The target was the antitoxin Xre/MbcA/ParS-like toxin-binding domain-containing protein.

Target sequence: MLLQPIETTPSASQTPVITEEEAGALARTTVNLFRAWNLSDAEACILLGGLSARTWARWKEGQIGRIDRDLRMRMAHLMGIHKGLRYLFKDPARGYAWIRKPNDAFAGQSALDLMLRGEMADLSAMREWLDAERGAW

Starting nanobody, numbered sequentially along the chain: QVQLQESGGGLVQAGGSLRLSCAASGYPISGLRMAWYRQAPGKEREFVAAIRVLIPDLYADSVKGRFTISRDNAKNTVYLQMNSLKPEDTAVYYCAARSGFSSSGPLYWGQGTQVTVSS

Predicted starting complex, target first:
């Protein structure tokens, strides 16, 4: 299955400084995730902080260059969102479908609509929202 | 801002039942995490029950099987059905809400409603 989940999210305790190889693996996983979410190229670039269309096209071809700190942080949040969806939805396809579904928790918007506002805070807020569904009171 | 108003408290004999209501305004409850807490005199406020957006209701062990949390989205109201009441259930009961984007505990509290269970 193209979107076998990473058994672990990237962890600072295992890699205090993320290597170029680890950043490349994270980028490849992100490409696969966005394919499962059925994102357009424009949507993908927005979630990645305005990544250029040229760079995004290279990523889809497996050509991963240097990845700056902002982009690494965005991908870390996206993996946290993915992990949260895999916990909450036994069937992964239901989780993928859910991100486009309008709902009252988001004032009639979808999770994707909120993430497409394009700020780092939008991704971290979504990650926190999903974590809170699992959290204790 | 979310505003919460509890009602339905009162005096009841042990073994009896009460239904508490929490009317919410300012936001649809279908998009909120809602909970009931209670506080007996001289004790800390303690969790009773929660209803969440995606995953099932949660109950404190002391009330499992006796209390049921539910919601009516059309009335924007959360309920706590309390059956088989015991004197140790005597407390002020508070409705609480937490927005979908908060990882902290409840952000909004009602004023509370007194429940008194006599022997």
């Amino acid at each position: 299955m193209l979107l076998q989940p990473i058994e672990t999210t990237p962890s600072a305790s295992q890699t205090p400084v993320i290597t170029e190889e680890e950043a490349g693996a994270l980028a490849r996983t992100t490409v696969n995730l966005f394919r499962a979410w059925n994102l357009s190229d424009a949507e993908a670039c927005i979630l990645l902080g305005g990544l250029s269309a040229r760079t995004w096209a290279r990523w889809k071809e497996g050509q991963i260059g240097r990845i700056d700190r902002d982009l690494r942080m965005r991908m870390a949040h996206l993996m946290g969102i993915h992990k949260g969806l895999r916990y909450l939805f036994k069937d992964p396809a239901r989780g993928y479908a859910w991100i486009r579904k309008p709902n009252d928790a988001f004032a009639g918007q979808s999770a994707l609509d909120l993430m497409l506002r394009g700020e780092m805070a939008d991704l971290s807020a979504m990650r926190e929202w999903l974590d809170a569904e699992r959290g204790a009171w | 801002q979310v505003q919460l108003q509890e009602s339905g408290g009162g005096l009841v004999q042990a073994g009896g039942s009460l239904r508490l209501s929490c009317a919410a305004s300012g936001y649809p409850i279908s998009g909120l995490r809602m909970a009931w807490y209670r506080q007996a005199p001289g004790k800390e406020r303690e969790f009773v029950a929660a209803i969440r957006v995606l995953i099932p209701d949660l109950y404190a062990d002391s009330v499992k099987g006796r209390f049921t949390i539910s919601r009516d989205n059309a009335k924007n109201t959360v309920y706590l059905q309390m059956n088989s009441l015991k004197p140790e259930d005597t407390a002020v009961y508070y409705c609480a809400a937490r927005s979908g984007f908060s990882s902290s505990g409840p952000l909004y509290w009602g004023q509370g409603t007194q429940v008194t269970v006599s022997s």

All structures and binding effects described here came from computation, not from measurement.

Our calculations indicated that G100P, in the binder's CDR3, favored complex formation with the target. Glycine had made a backbone hydrogen bond to target W129, whereas proline had no lasting contact. Elsewhere, hydrogen bonds appeared from binder Y37 to target W137 and from binder R52 to the backbone of target G135. Proline restricts the backbone, so it may have helped by stiffening the loop. This variant became the parent, the design on which further replacements were made.

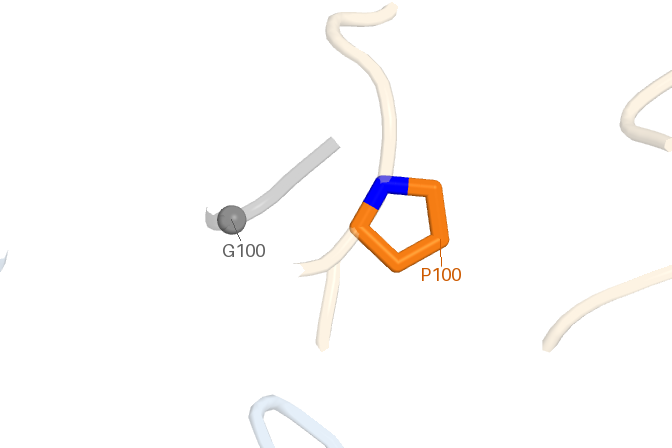
G100P, with the old binder laid onto the new pose, the old side chain gray and the new orange; target residues, blue in close-ups, are too distant to be drawn here. Each close-up shows one of several predicted models, with close polar atoms joined by dashes; the discussion ignores those that don't recur across predictions.

For the binder carrying R33N, in CDR1, predicted association was strongly disfavored relative to the parent. Arginine had formed a salt bridge with target E133, hydrogen-bonded to the backbone of W129, and rested against W129, E133 and W137. The variant could not be placed reliably on the target, plausibly because asparagine has neither the reach nor the charge for that role.

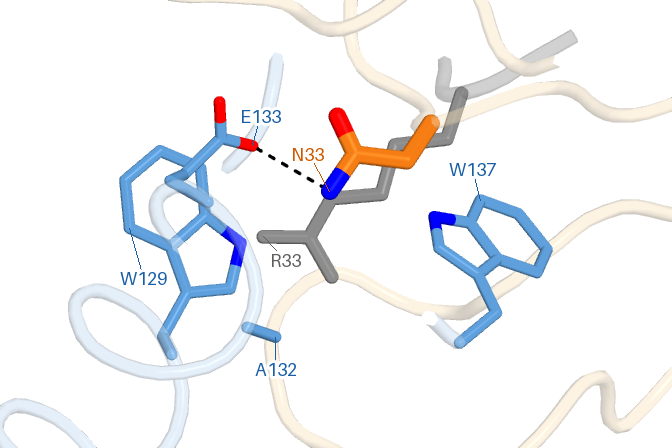
R33N beside target W129, A132, E133 and W137.

With Y27F, also in CDR1, predicted binding stayed about the same, and the parent was kept. Tyrosine's hydrogen bond to the backbone of target D104 gave way to phenylalanine packing against that residue, suggesting that the hydroxyl was dispensable.

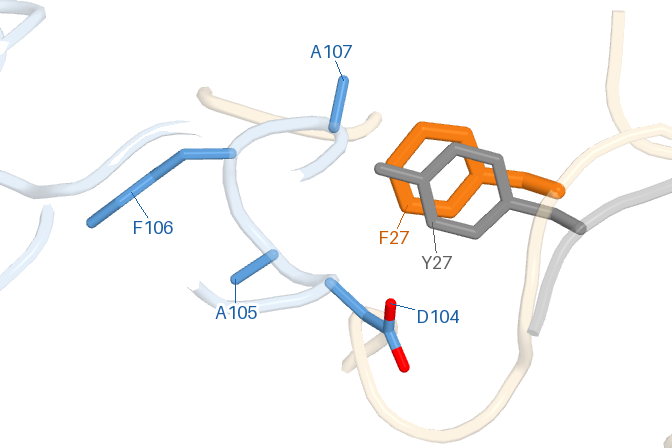
Y27F with target D104, A105, F106 and A107.

Next came L54K, in CDR2: modelled binding deteriorated sharply. Leucine had nestled among target F89, W98, W129 and E133, with its backbone hydrogen-bonded to E133. Lysine yielded no trustworthy arrangement of the complex. A patch lined by aromatic rings probably offered too little compensation for taking a charged amine out of water.

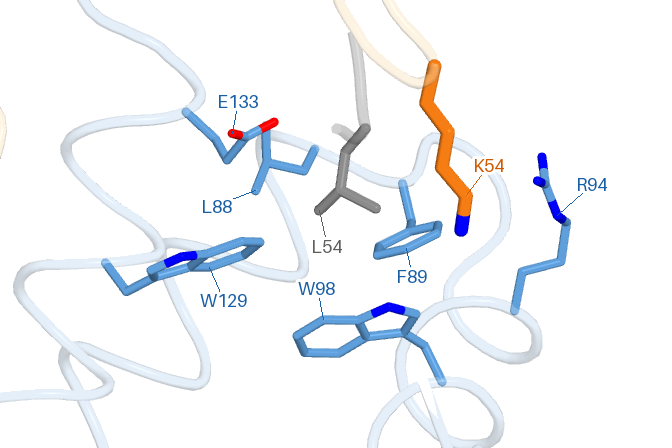
L54K laid onto the parent's pose, near target L88, F89, R94, W98, W129 and E133.

The calculations indicated that R33I heavily disfavored complex formation. No dependable pose emerged to show what became of arginine's contacts with target W129, E133 and W137. Isoleucine offers hydrophobic surface but no salt bridge or side-chain hydrogen bond. Together with asparagine, it suggested that neither polarity nor greasiness alone could substitute for a long, positive side chain.

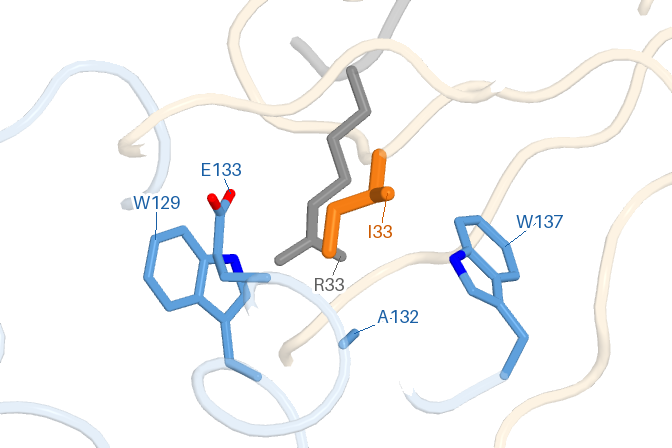
R33I alongside target W129, A132, E133 and W137.

For the binder carrying A35V, in CDR1, computed association was disfavored relative to the parent. Alanine had lain against target W137, but valine kept no consistent contact. Binder Y37 lost both its packing and its hydrogen bond with W137, and binder R52 lost its bond to target G135, although binder S103 now met target A132. The branched side chain may have unsettled the tryptophan's seat.

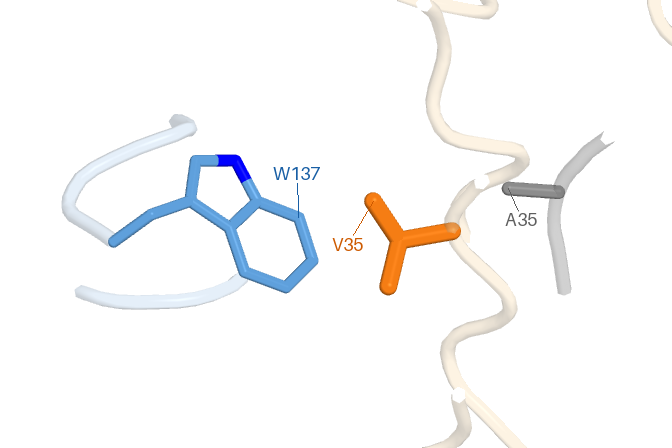
A35V and target W137.

With A35F, predicted binding remained roughly level with the parent, which was retained. Phenylalanine kept the contact with target W137, while binder R33 and Y37 lost theirs and binder S103 gained one with target E128. The new ring perhaps made up for the interactions it displaced, so size alone could not explain the valine result.

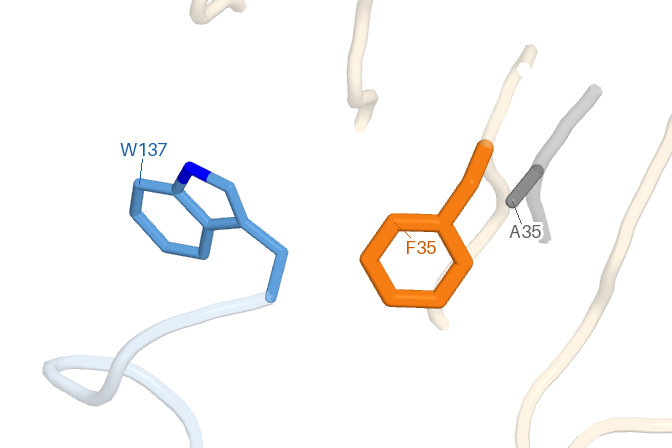
A35F next to target W137.

The next step was D57N, in CDR2: modelled binding held about steady. Neither aspartate nor asparagine engaged the target consistently, which probably explains why removing the charge mattered little. The replacement was not kept.

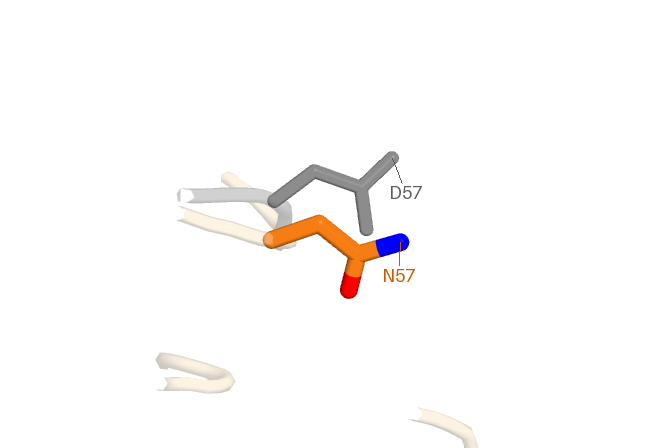
D57N, with no target residue near enough to be drawn.

Our calculations indicated that A35S disfavored complex formation. Serine only grazed target W137, and binder Y37 lost its hydrogen bond to that residue. Binder Y27 and P28 also let go of target D104, while the backbone of binder P100 gained a bond to target W129. A polar hydroxyl may have been a poorer neighbor for the indole ring than alanine's methyl group.

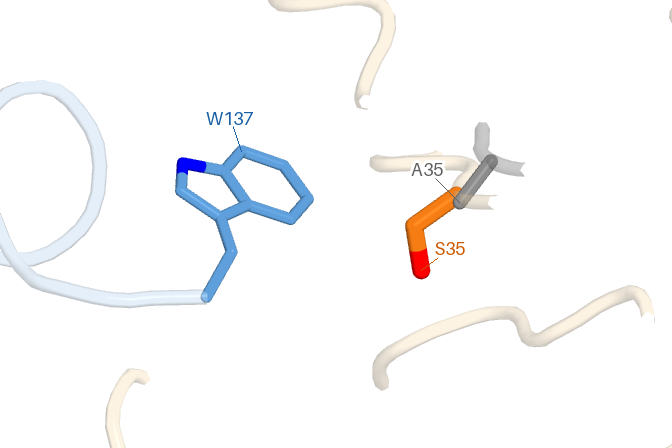
A35S shown with target W137.

For the binder carrying L54F, association was predicted to be weaker than the parent's. Leucine's fit among target F89, W98 and W129 gave way to an uncertain placement. The penalty was smaller than with lysine, suggesting that hydrophobic character helped but that the larger, flat ring suited the space poorly.

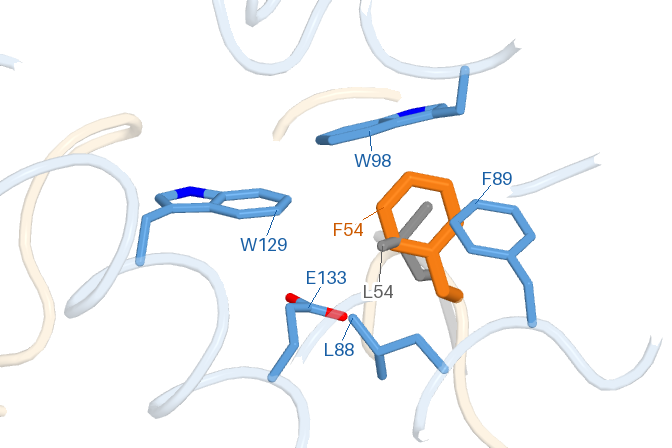
L54F among target L88, F89, W98, W129 and E133.

With A50W, in CDR2, computed binding deteriorated relative to the parent. Alanine had touched only target W137, whereas tryptophan also reached G135 and A136, and binder P100 gained a backbone bond to target W129. However, binder F47 parted from target W137, binder V53 parted from target A105, and binder R52 lost its bond to target G135. The bulky ring seemed to make its contacts at its neighbors' expense.

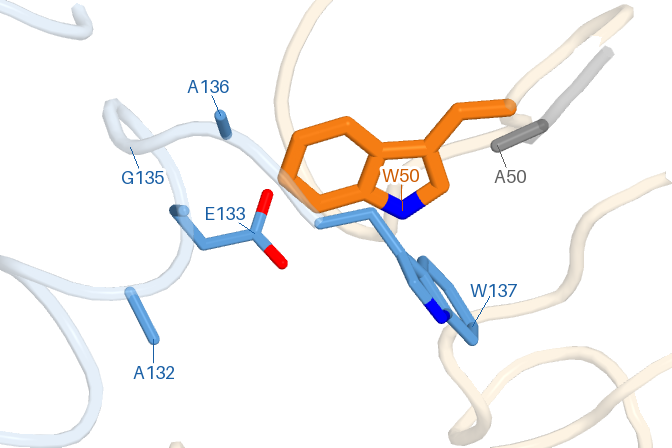
A50W with target A132, E133, G135, A136 and W137.

Then came L54N: predicted binding fell far below the parent's. The complex was too uncertain for new contacts to be read. Asparagine is close to leucine in size but polar, so this result, with those for lysine and phenylalanine, suggested that the target's aromatic patch needed both a nonpolar surface and a suitable shape.

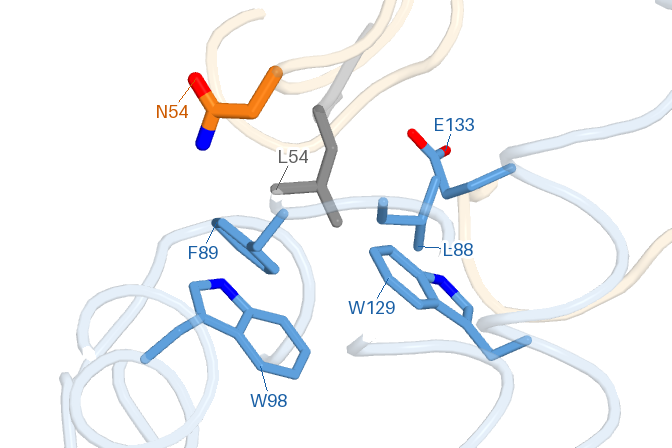
L54N laid onto the parent's pose, beside target L88, F89, W98, W129 and E133.

The calculations indicated that R98S, in CDR3, was essentially neutral toward complex formation, and it was not carried forward. Serine, like arginine, lay against target W137. Binder F47 and A50 lost their packing on that tryptophan and Y37 its hydrogen bond, while binder P106 gained contact with it and binder S103 with target E128. These shifts may have balanced, and arginine's charge appeared unnecessary here.

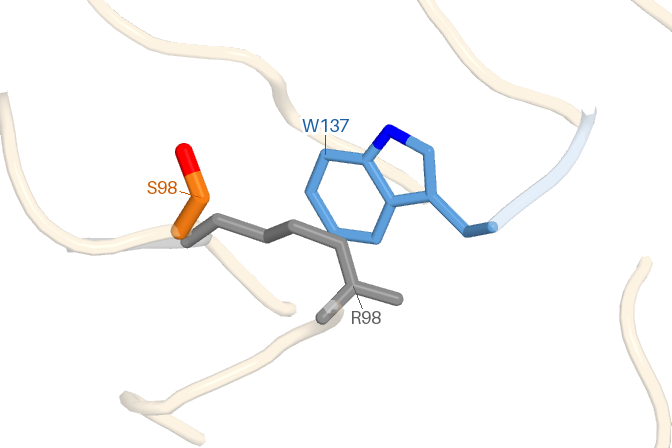
R98S beside target W137.

For the binder carrying A96V, at the base of CDR3, predicted association was on par with the parent. Valine reached target W137, where alanine had made no regular contact. The added packing brought no evident benefit, and the parent stayed unchanged.

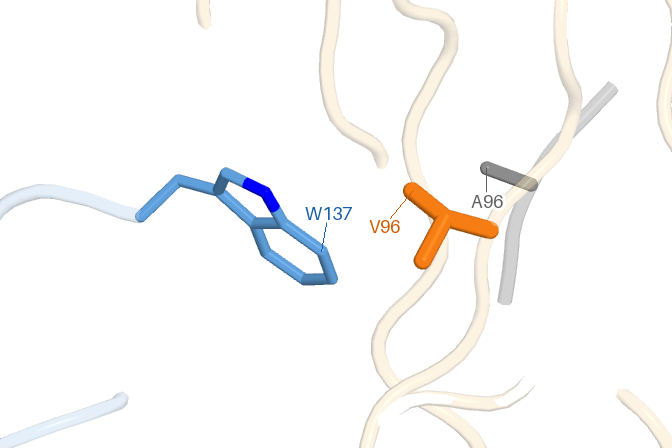
A96V near target W137.

With A35I, modelled binding deteriorated. Alanine's contact with target W137 was replaced by a pose too doubtful to interpret. Isoleucine, like valine, branches close to the backbone, which may be awkward at a site that accepted alanine and phenylalanine. Serine lacks that branch, so its polarity remained a likelier explanation for its result.

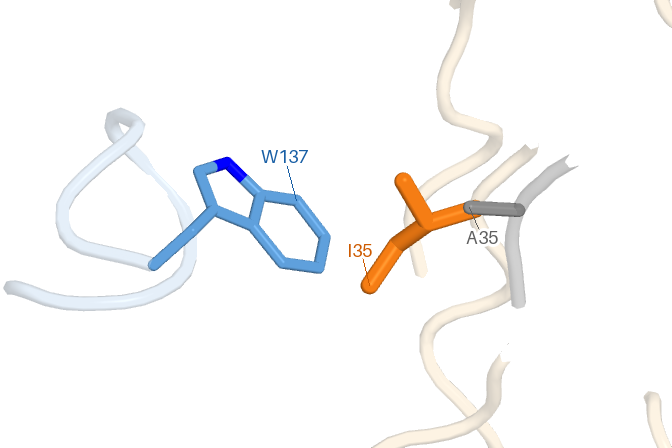
A35I alongside target W137.

The following step was V53T, in CDR2: predicted binding improved greatly over the parent. Threonine preserved valine's packing against target W129 and its backbone hydrogen bond to E133, but no longer touched A105. Binder S103 gained backbone and side-chain hydrogen bonds to target E128 and packed against A132. Meanwhile, target D104 lost its hydrogen bonds with binder Y27 and S30 and its contact with P28. Threonine keeps valine's shape while exchanging a methyl for a hydroxyl, and the gain may have come from a shift in seating that engaged CDR3 more fully. The design with G100P and V53T became the parent.

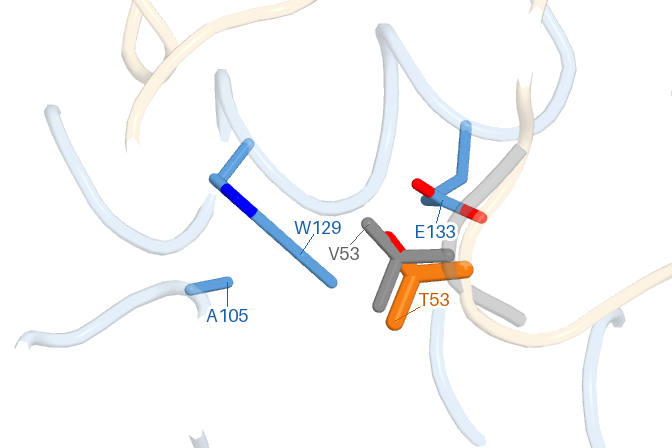
V53T with target A105, W129 and E133.

Our calculations indicated that G31Q, in CDR1, favored complex formation relative to this new parent. Glycine had only brushed target A105, whereas glutamine packed against A107. Its longer side chain probably bridged a gap that glycine left open, and the replacement was kept.

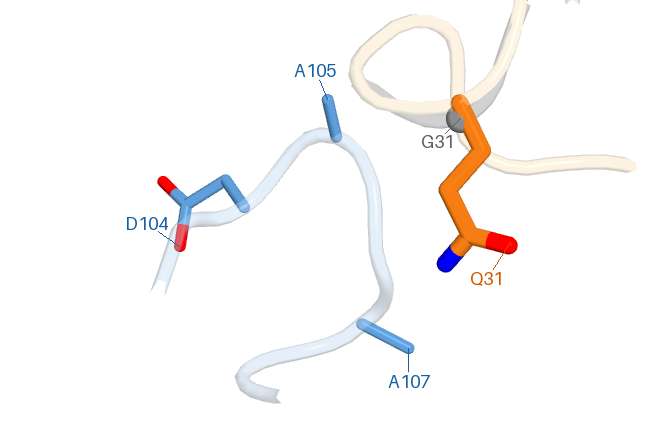
G31Q near target D104, A105 and A107.

The best design combined G31Q, V53T and G100P. It was predicted to bind far better than the starting nanobody, and its interface was modelled with confidence.

Final sequence: QVQLQESGGGLVQAGGSLRLSCAASGYPISQLRMAWYRQAPGKEREFVAAIRTLIPDLYADSVKGRFTISRDNAKNTVYLQMNSLKPEDTAVYYCAARSPFSSSGPLYWGQGTQVTVSS

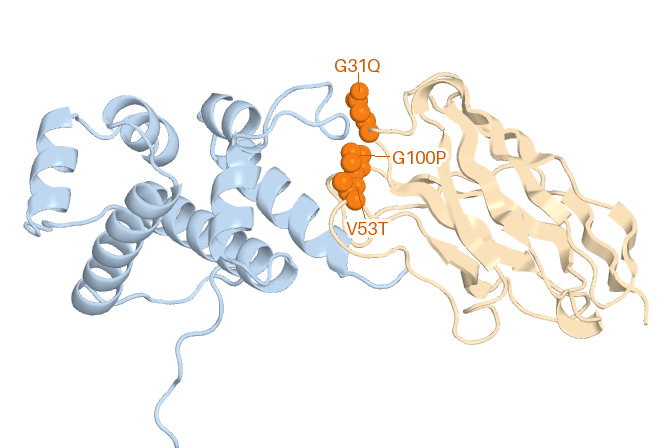
The whole final complex, with the target pale blue, the binder pale orange and the side chains changed by G31Q, V53T and G100P as orange spheres.

The predictions favored a binder built around target W129, E133 and W137. Binder position 33 called for arginine's reach and charge to pair with E133, and position 54 for a nonpolar, leucine-shaped side chain against target F89, W98 and W129. Threonine was preferred at binder position 53, where in the final model it made a further hydrogen bond to E133. Glutamine at 31 and proline at 100 were each favored over glycine. Binder F101 lay against target F106, A125 and W129, and binder S103 bonded to target E128, though neither position was varied.

Target W137 sat among binder R33, A35, Y37, F47, A50, R98 and L107, and extra bulk around it brought no predicted gain. Alanine served well at 35 and 50, with phenylalanine tolerated at 35 and serine at 98. The predictions argued against shorter, uncharged residues at 33, polar, charged or aromatic ones at 54, serine or beta-branched ones at 35, and tryptophan at 50.